Side-chain changes in a minibinder against ribosomal protein L18e

The target was the 50S ribosomal protein L18e from a Candidatus Bathyarchaeota archaeon.

Target sequence: MSRSPELRSRAARKVLLAVEESAKHSRFWKSVEEILSKSRSRRAEVNIGKIARLTKPGDKIVVPGKVLGGGSIKHAVTVAALSFSSTALNKLRAAGCNVMQIDEFAKVEPKGSGVKIIV

Starting binder sequence: MRRLSGEARRRLEELRERLRRAVESDASKAEISRVIDEVLDFLKRELPGAGERVDSFRELAKKMVKEANTPLRRRMFLRSFDQFVEALLAEQ

Predicted structure:
């Protein structure tokens, strides 16, 4: 029995609801929410090369969209996004990065202290 | 780069178990940090071509442990550590 498209929509809604809840108590998550609401049918698309240029080892970042595999990264960061291309996942893991979904990350970091938003 | 011997793999699993137990029992950050170094130093010695990857992850791991003051942060750390080790071994 194949899974319906609604399961994928429910997963996306789960992430958005988590961000909306965190936004009630965090300026960081409010900023993430505002960016997500402006990206209606188009999500942010960020290559790992941009992540590398804007971060230092140990940084925590949120991409409100998809992480793509363009470029390279040699240092490890925590990166949370809506989705990752397979190339991006491979390169991030090779650098030792902690890769997460945004809803998982929001539970761990509900205030977003010290977290960067990259678009 | 050579594959881990059966003895080295057994030793790695012992070190990983020590790390897991230290984190799950909420040992001091100094103790957890020392166990992190034992695991990663072992990997660096046994897998010489992985040194840069190990050192990159060490920086992240140490920062995560310093901030691991909630059960969720500790679980995030352990999952990240396990994923790193699994990815490193899969390339062998």
């Amino acid at each position: 029995m194949s899974r319906s498209p609604e399961l994928r929509s429910r997963a996306a809604r789960k992430v958005l609801l988590a961000v909306e809840e965190s936004a009630k108590h965090s300026r960081f998550w409010k900023s993430v929410e505002e960016i997500l609401s402006k990206s209606r049918s188009r999500r942010a698309e960020v290559n790992i090369g941009k992540i590398a240029r804007l971060t230092k080892p140990g940084d925590k970042i949120v991409v409100p969209g998809k992480v793509l595999g363009g470029g390279s990264i040699k240092h490890a960061v925590t990166v949370a996004a809506l989705s990752f291309s397979s190339t991006a996942l491979n390169k991030l893991r090779a650098a030792g990065c902690n890769v997460m979904q945004i809803d998982e990350f929001a539970k761990v970091e509900p205030k977003g202290s010290g977290v960067k938003i990259i678009v | 780069m050579r594959r881990l011997s059966g003895e080295a793999r057994r030793r790695l699993e012992e070190l990983r178990e020590r790390l897991r137990r230290a984190v799950e029992s909420d040992a001091s950050k100094a103790e957890i940090s020392r166990v992190i170094d034992e695991v990663l130093d072992f990997l660096k010695r046994e897998l010489p071509g992985a040194g840069e990857r190990v050192d990159s992850f060490r920086e992240l791991a140490k920062k995560m442990v310093k901030e691991a003051n909630t059960p969720l942060r500790r679980r995030m750390f352990l999952r990240s550590f396990d994923q790193f080790v699994e990815a490193l071994l899969a390339e062998q």

Every structure and effect on binding described here was computed rather than measured.

Candidate 1. In the starting binder, the first incumbent, Ser56 hydrogen-bonded to the backbone of target Lys74, Ala76 and Ala95, Glu59 rested on target Pro57, and Leu60 lay against target Gly58, Ala76, Val77 and Cys97. Consider S56Q+E59K+L60E, all in helix 3, which was predicted to worsen binding greatly. No reliable complex emerged. Burying a carboxylate in leucine's largely nonpolar site was a plausible cost, although the three changes could not be separated.

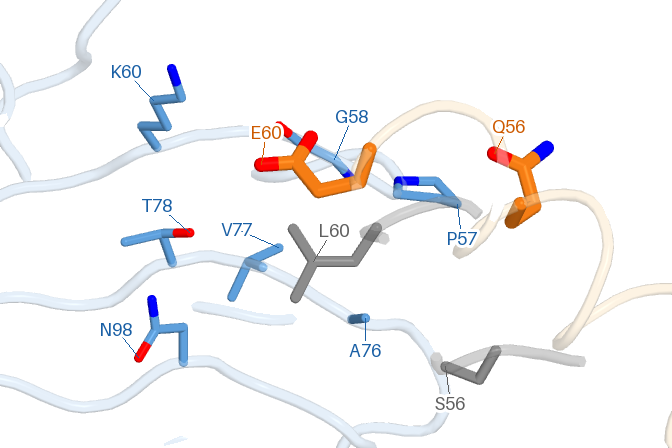
L60E and S56Q near target Pro57, Gly58, Ala76 and Val77, with old side chains in gray, new ones in orange and target residues in blue. Here and below, any dashes link polar atoms that lie close in one sampled model; some don't hold up in repeat predictions, and the text doesn't count them.

Candidate 2. F57Q+L60H+S80N replaced binder Leu60 together with Phe57, which covered target Gly96, and Ser80 of helix 4, which met target Asn98. This variant's predicted binding was far weaker than the incumbent's. Its position on the target was uncertain. Exchanging two hydrophobic side chains for polar ones probably removed useful packing, since a glycine leaves backbone exposed for a flat ring to cover.

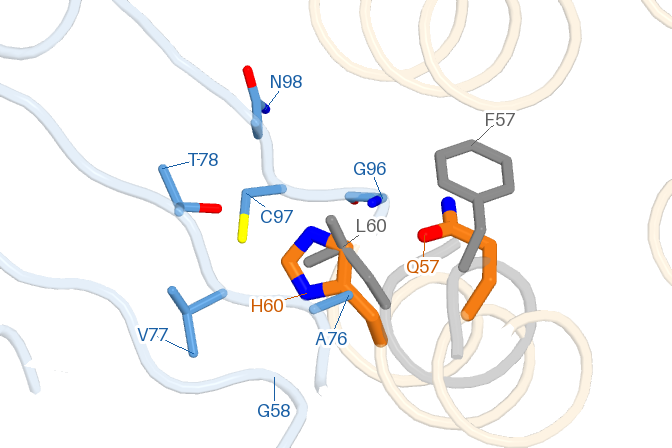
L60H and F57Q beside target Ala76, Val77, Gly96 and Cys97.

Candidate 3. E59I+L60K+L72A altered binder Glu59 and Leu60 again, along with Leu72, a helix 4 residue lying against target Lys107 and Val108. With these changes in place, the target was predicted to be engaged less well than by the incumbent. Ile59 still met target Pro57. The new lysine kept most of leucine's contacts, losing target Cys97 but hydrogen-bonding to the Gly96 backbone, while Ala72 scarcely reached its partners. The added bond apparently did not repay the lost packing.

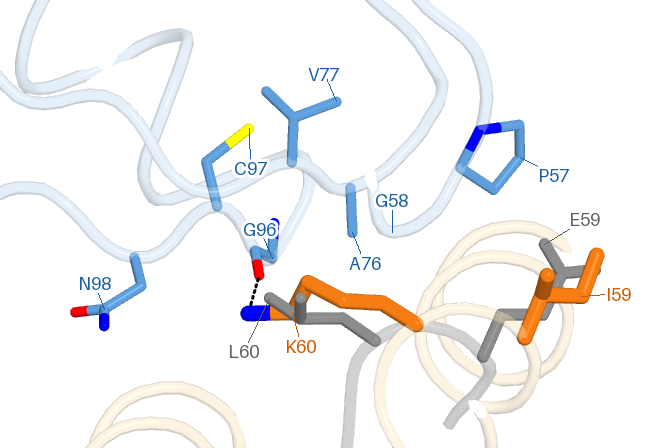
L60K and E59I with target Pro57, Gly58, Ala76, Val77 and Gly96.

Candidate 4. R3K changed a loop arginine near the binder's amino terminus that had no lasting contact with the target. It appeared inconsequential for predicted binding and was not kept. Lysine made no lasting contact either, so a neutral result was reasonable for an exchange that preserved charge outside the interface.

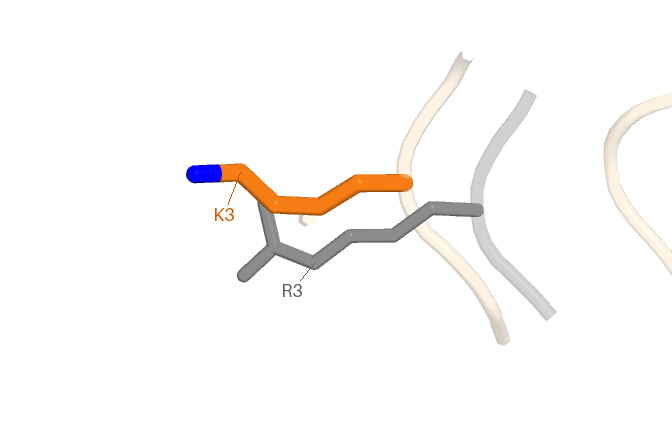
R3K, with no target residue near enough to be drawn.

Candidate 5. K63Q replaced a helix 3 lysine that both leaned on target Gly58 and hydrogen-bonded to its backbone. The sequence containing it was predicted to bind much more loosely than the incumbent. Glutamine kept the bond but not the packing, and binder Leu60 lost contact with target Val77. Those losses may have outweighed two gains on helix 4, a hydrogen bond from Arg73 to the target Val108 backbone and a salt bridge from Arg79 to target Glu104.

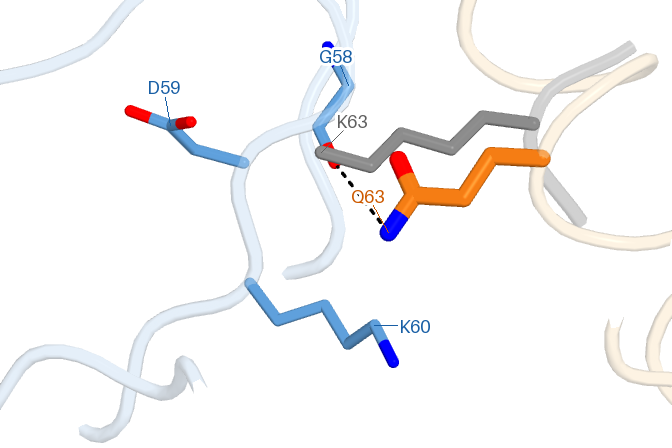
K63Q beside target Gly58, Asp59 and Lys60.

Candidate 6. Binder Ser56 sat close to the target backbone, bonding to Lys74, Ala76 and Ala95. Consider S56W, which sharply worsened computed binding relative to the incumbent. Tryptophan lay against target Lys74 and His75 and made none of serine's hydrogen bonds, though binder Arg79 again paired with target Glu104. The indole was probably too bulky for a place where the helix approached the target so closely.

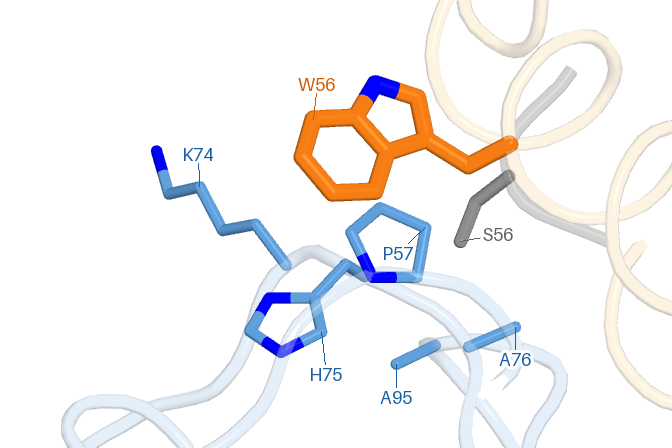
S56W among target Pro57, Lys74, His75, Ala76 and Ala95.

Candidate 7. R53F replaced a helix 3 arginine that rested on target Ala94 and hydrogen-bonded to its backbone. The modelled binding of this variant was far weaker than that of the incumbent. No dependable bound arrangement was found. Phenylalanine offers packing surface but no side-chain donor, which suggested that arginine's long reach to a backbone carbonyl mattered.

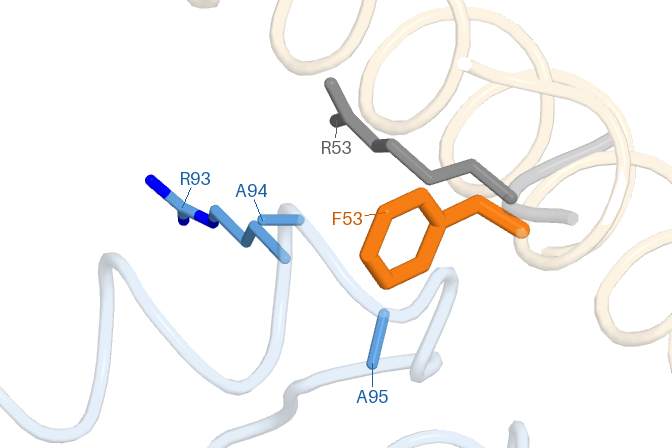
R53F near target Arg93, Ala94 and Ala95.

Candidate 8. M76I changed a helix 4 methionine that lay against target Met100 and Val108. With it in place, the target was engaged about as well as by the incumbent in the prediction, and the incumbent stayed. Isoleucine kept target Met100 and met Glu104 instead of Val108. Binder Met64 reached target Asn98, Arg79 paired with target Glu104, and Arg73 traded its salt bridge with target Glu109 for a bond to the Val108 backbone. Ser56 lost its bond to target Lys74. Gains and losses seemed to cancel.

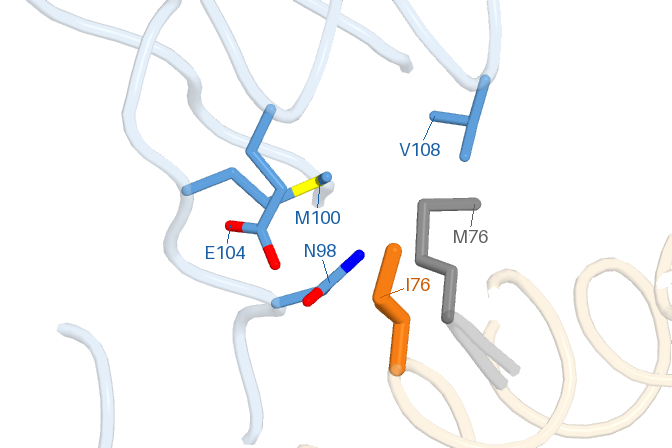
M76I with target Asn98, Met100, Glu104 and Val108.

Candidate 9. R53E reversed the charge of the binder arginine bonded to target Ala94. The change appeared highly detrimental to predicted binding. Glutamate only grazed Ala94, and binder Ser56 lost its bond to target Lys74, although the Arg79 salt bridge formed. Like phenylalanine, a carboxylate cannot donate a hydrogen bond, strengthening the inference that this position needed a donor.

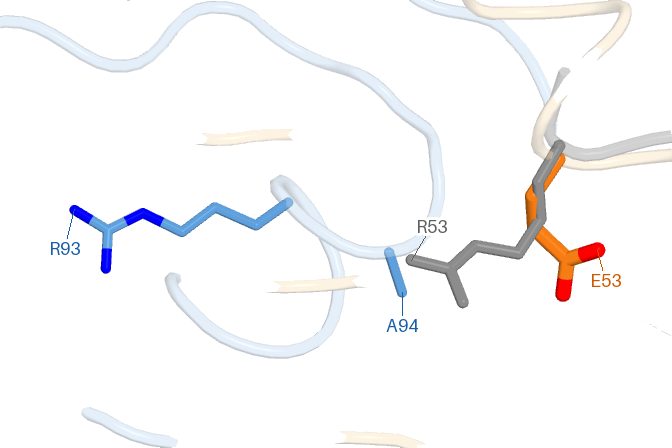
R53E beside target Arg93 and Ala94.

Candidate 10. E59V+L60E+R73Q changed binder Glu59, on target Pro57; Leu60, in the patch around target Ala76; and Arg73, which paired with target Glu109 but also lay near the positive target Lys60. This sequence was predicted to bind far more loosely than the incumbent. It could not be placed with confidence. As in candidate 1, glutamate at binder position 60 was a likely cause, but removing the arginine may have contributed.

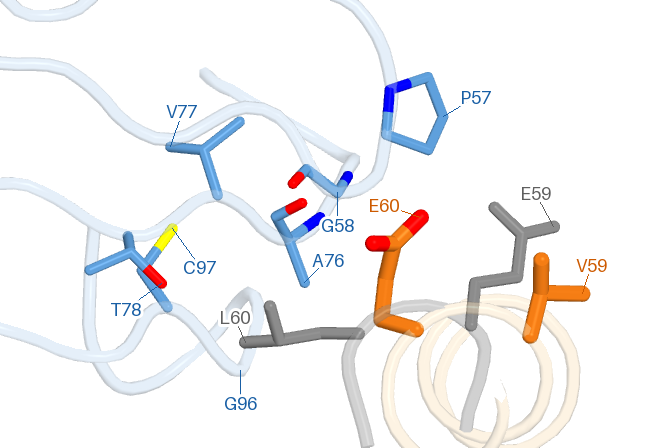
L60E and E59V near target Pro57, Gly58, Ala76, Val77 and Cys97.

Candidate 11. Binder Lys63 held target Gly58 through packing and a hydrogen bond. Consider K63G, which left predicted binding far below the incumbent's. Glycine made no persistent contact, and binder Ser56 lost its bond to target Lys74, while Arg73 and Arg79 gained the same interactions as in candidate 5. Losing the hold on Gly58 probably hurt, and glycine may also have destabilized the helix.

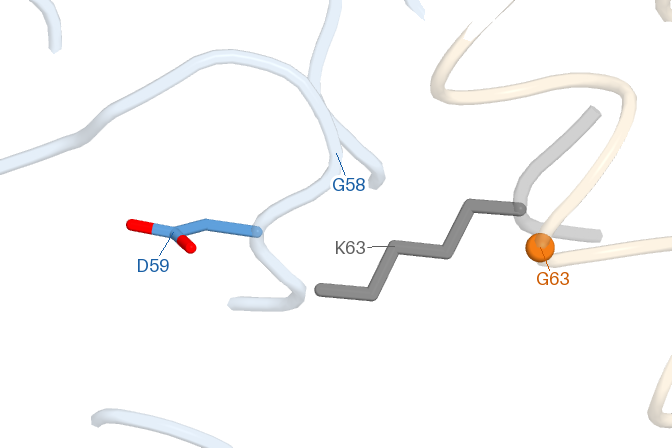
K63G beside target Gly58 and Asp59.

Candidate 12. S56A+K63Q+M76I replaced the binder serine bonded to target Lys74, Ala76 and Ala95, the lysine on target Gly58, and the methionine on target Met100 and Val108. This variant's predicted binding was stronger than the incumbent's, and all three changes were carried forward. Ala56 only brushed serine's former partners, Gln63 kept the Gly58 bond, and Ile76 met target Met100 and Glu104. Binder Met64, Arg73 and Arg79 rearranged as in candidate 8, while Glu59 left target Pro57 and Leu60 left target Val77. Because K63Q alone had been harmful and M76I neutral, the small alanine may have let the helices settle differently, but it was never tested alone.

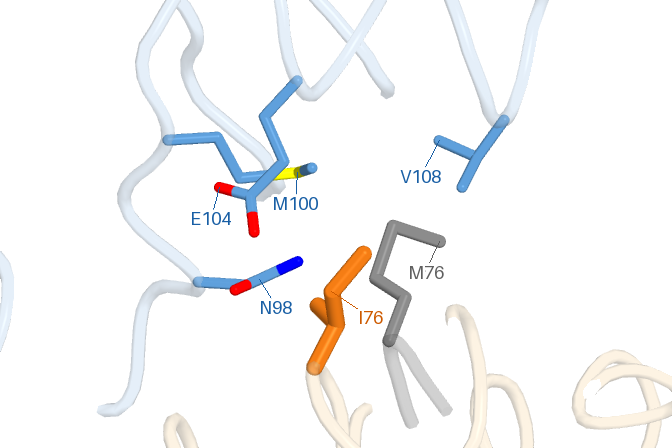
M76I among target Asn98, Met100, Glu104 and Val108.

Candidate 13. E91L changed a glutamate near the end of binder helix 4 that made only glancing contact with target Ala94. With leucine in place, the target was predicted to be engaged better than by the incumbent, and this candidate succeeded it. Leucine's contact with Ala94 was just as marginal, so the contacts did not explain the gain. Removing a charge from the edge of the interface was one possible benefit.

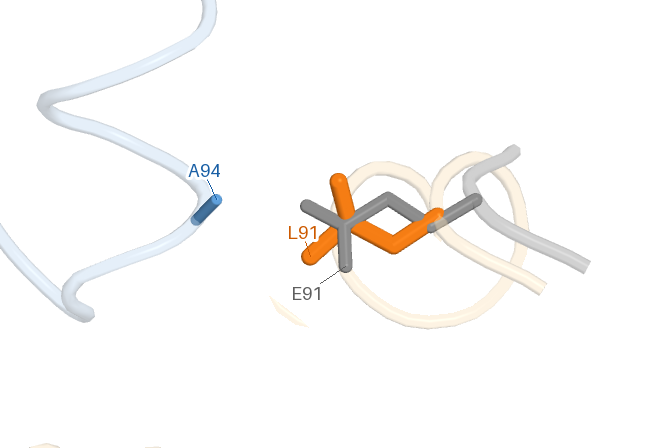
E91L near target Ala94.

Candidate 14. L91I exchanged that binder leucine, just within reach of target Ala94, for its beta-branched isomer. The change appeared to make little difference to computed binding, and Leu91 was retained. Isoleucine also only skimmed Ala94, suggesting that exact shape mattered less here than being nonpolar or uncharged.

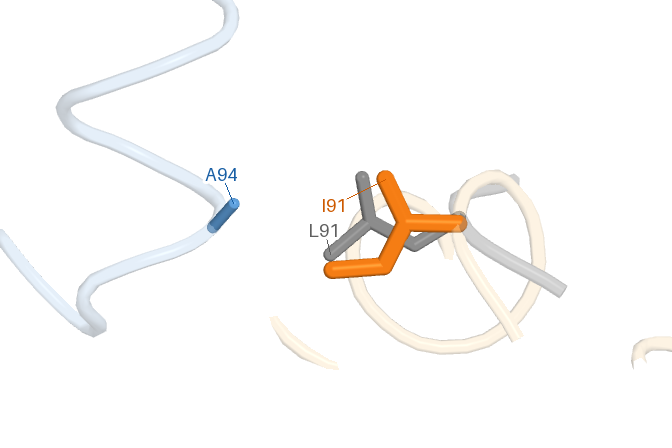
L91I near target Ala94.

Candidate 15. A56P+L60R+Q83E altered binder Ala56, which lightly touched target Lys74, His75, Ala76 and Ala95; Leu60, now against target Ala76, Cys97 and Asn98; and Gln83 of helix 4, which lay along target Arg93 and hydrogen-bonded to it. The resulting sequence was predicted to bind much more loosely than the incumbent. Arg60 kept leucine's partners and bonded to the target Gly96 backbone, and Glu83 formed a salt bridge with Arg93. However, Pro56 made no lasting contact and Gln63 lost its bond to target Gly58. Proline's distortion of helix 3, or the cost of burying arginine, may have outweighed the new polar interactions.

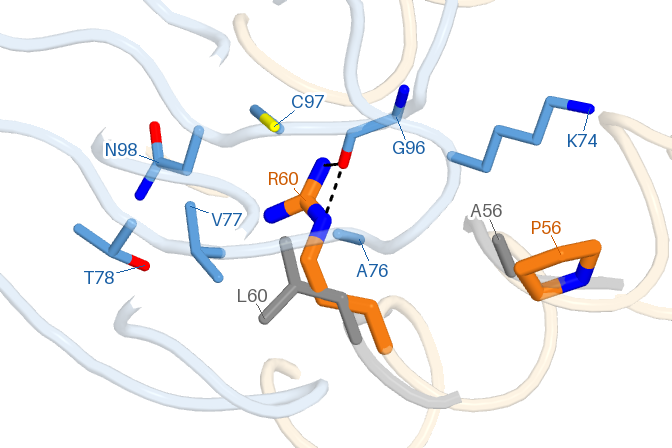
L60R and A56P with target Lys74, Ala76, Gly96, Cys97 and Asn98.

Candidate 16. Binder Gln63 and Arg73 hydrogen-bonded to the backbone of target Gly58 and Val108, respectively, and Arg79 paired with target Glu104. Consider Q63M+R73I+R79T, which was predicted to bind far worse than the incumbent. The complex could not be modelled reliably. Methionine and isoleucine lack side-chain donors, and threonine lacks arginine's charge and reach, so several polar links were probably lost together.

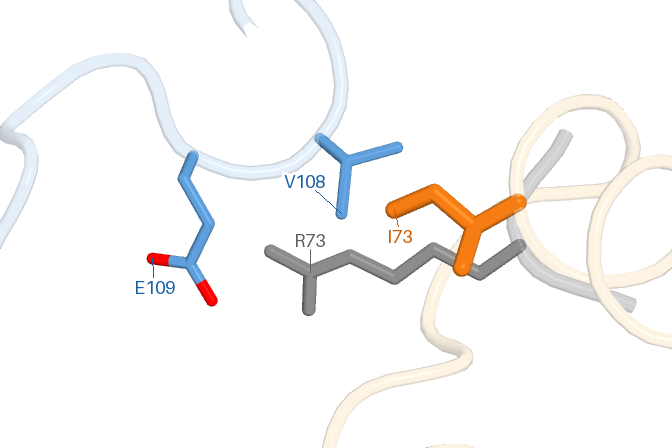
R73I beside target Val108 and Glu109.

The best design was candidate 13, carrying S56A+K63Q+M76I+E91L. It had a confidently modelled interface and was predicted to bind far better than the starting binder.

Final sequence: MRRLSGEARRRLEELRERLRRAVESDASKAEISRVIDEVLDFLKRELPGAGERVDAFRELAKQMVKEANTPLRRRIFLRSFDQFVEALLALQ

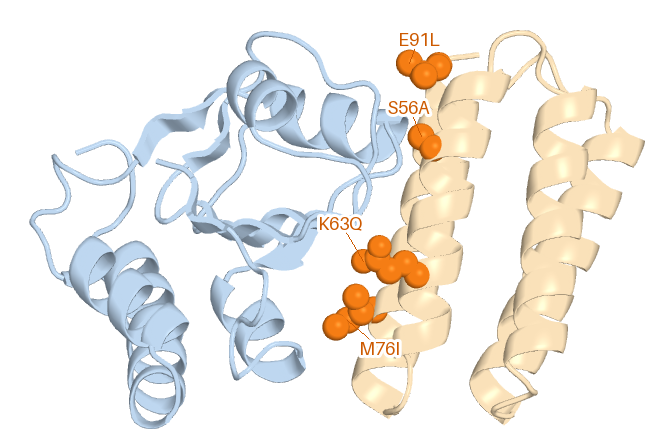
The whole final complex, with the target in pale blue, the binder in pale orange and the side chains that differ from the start as orange spheres.

On binder helix 3, the predictions favored a hydrophobic center flanked by donors to the target's backbone. Phe57 covered target Gly96 and Leu60 lay against target Ala76, Cys97 and Asn98, while Arg53 bonded to target Ala94 and Gln63 to target Gly58. Position 56 suited a small side chain, and glutamine was favored over lysine at 63 only when it came with Ala56 and Ile76.

On helix 4, the favored design set nonpolar Leu72 against target Lys107 and Val108, Ile76 against target Met100, and Phe84 against target Gly96. Long polar side chains at Arg73, Arg79 and Gln83 reached target Val108, Glu104 and Arg93, respectively, although none was tested alone. Leucine and isoleucine served about equally at position 91.

The predictions disfavored losing the donor at binder position 53, bulk at 56 and glycine at 63. Combinations that put proline at 56, placed a polar or charged residue at 60, or stripped out several polar links also fared worse, and a new hydrogen bond or salt bridge was no assurance of better predicted binding.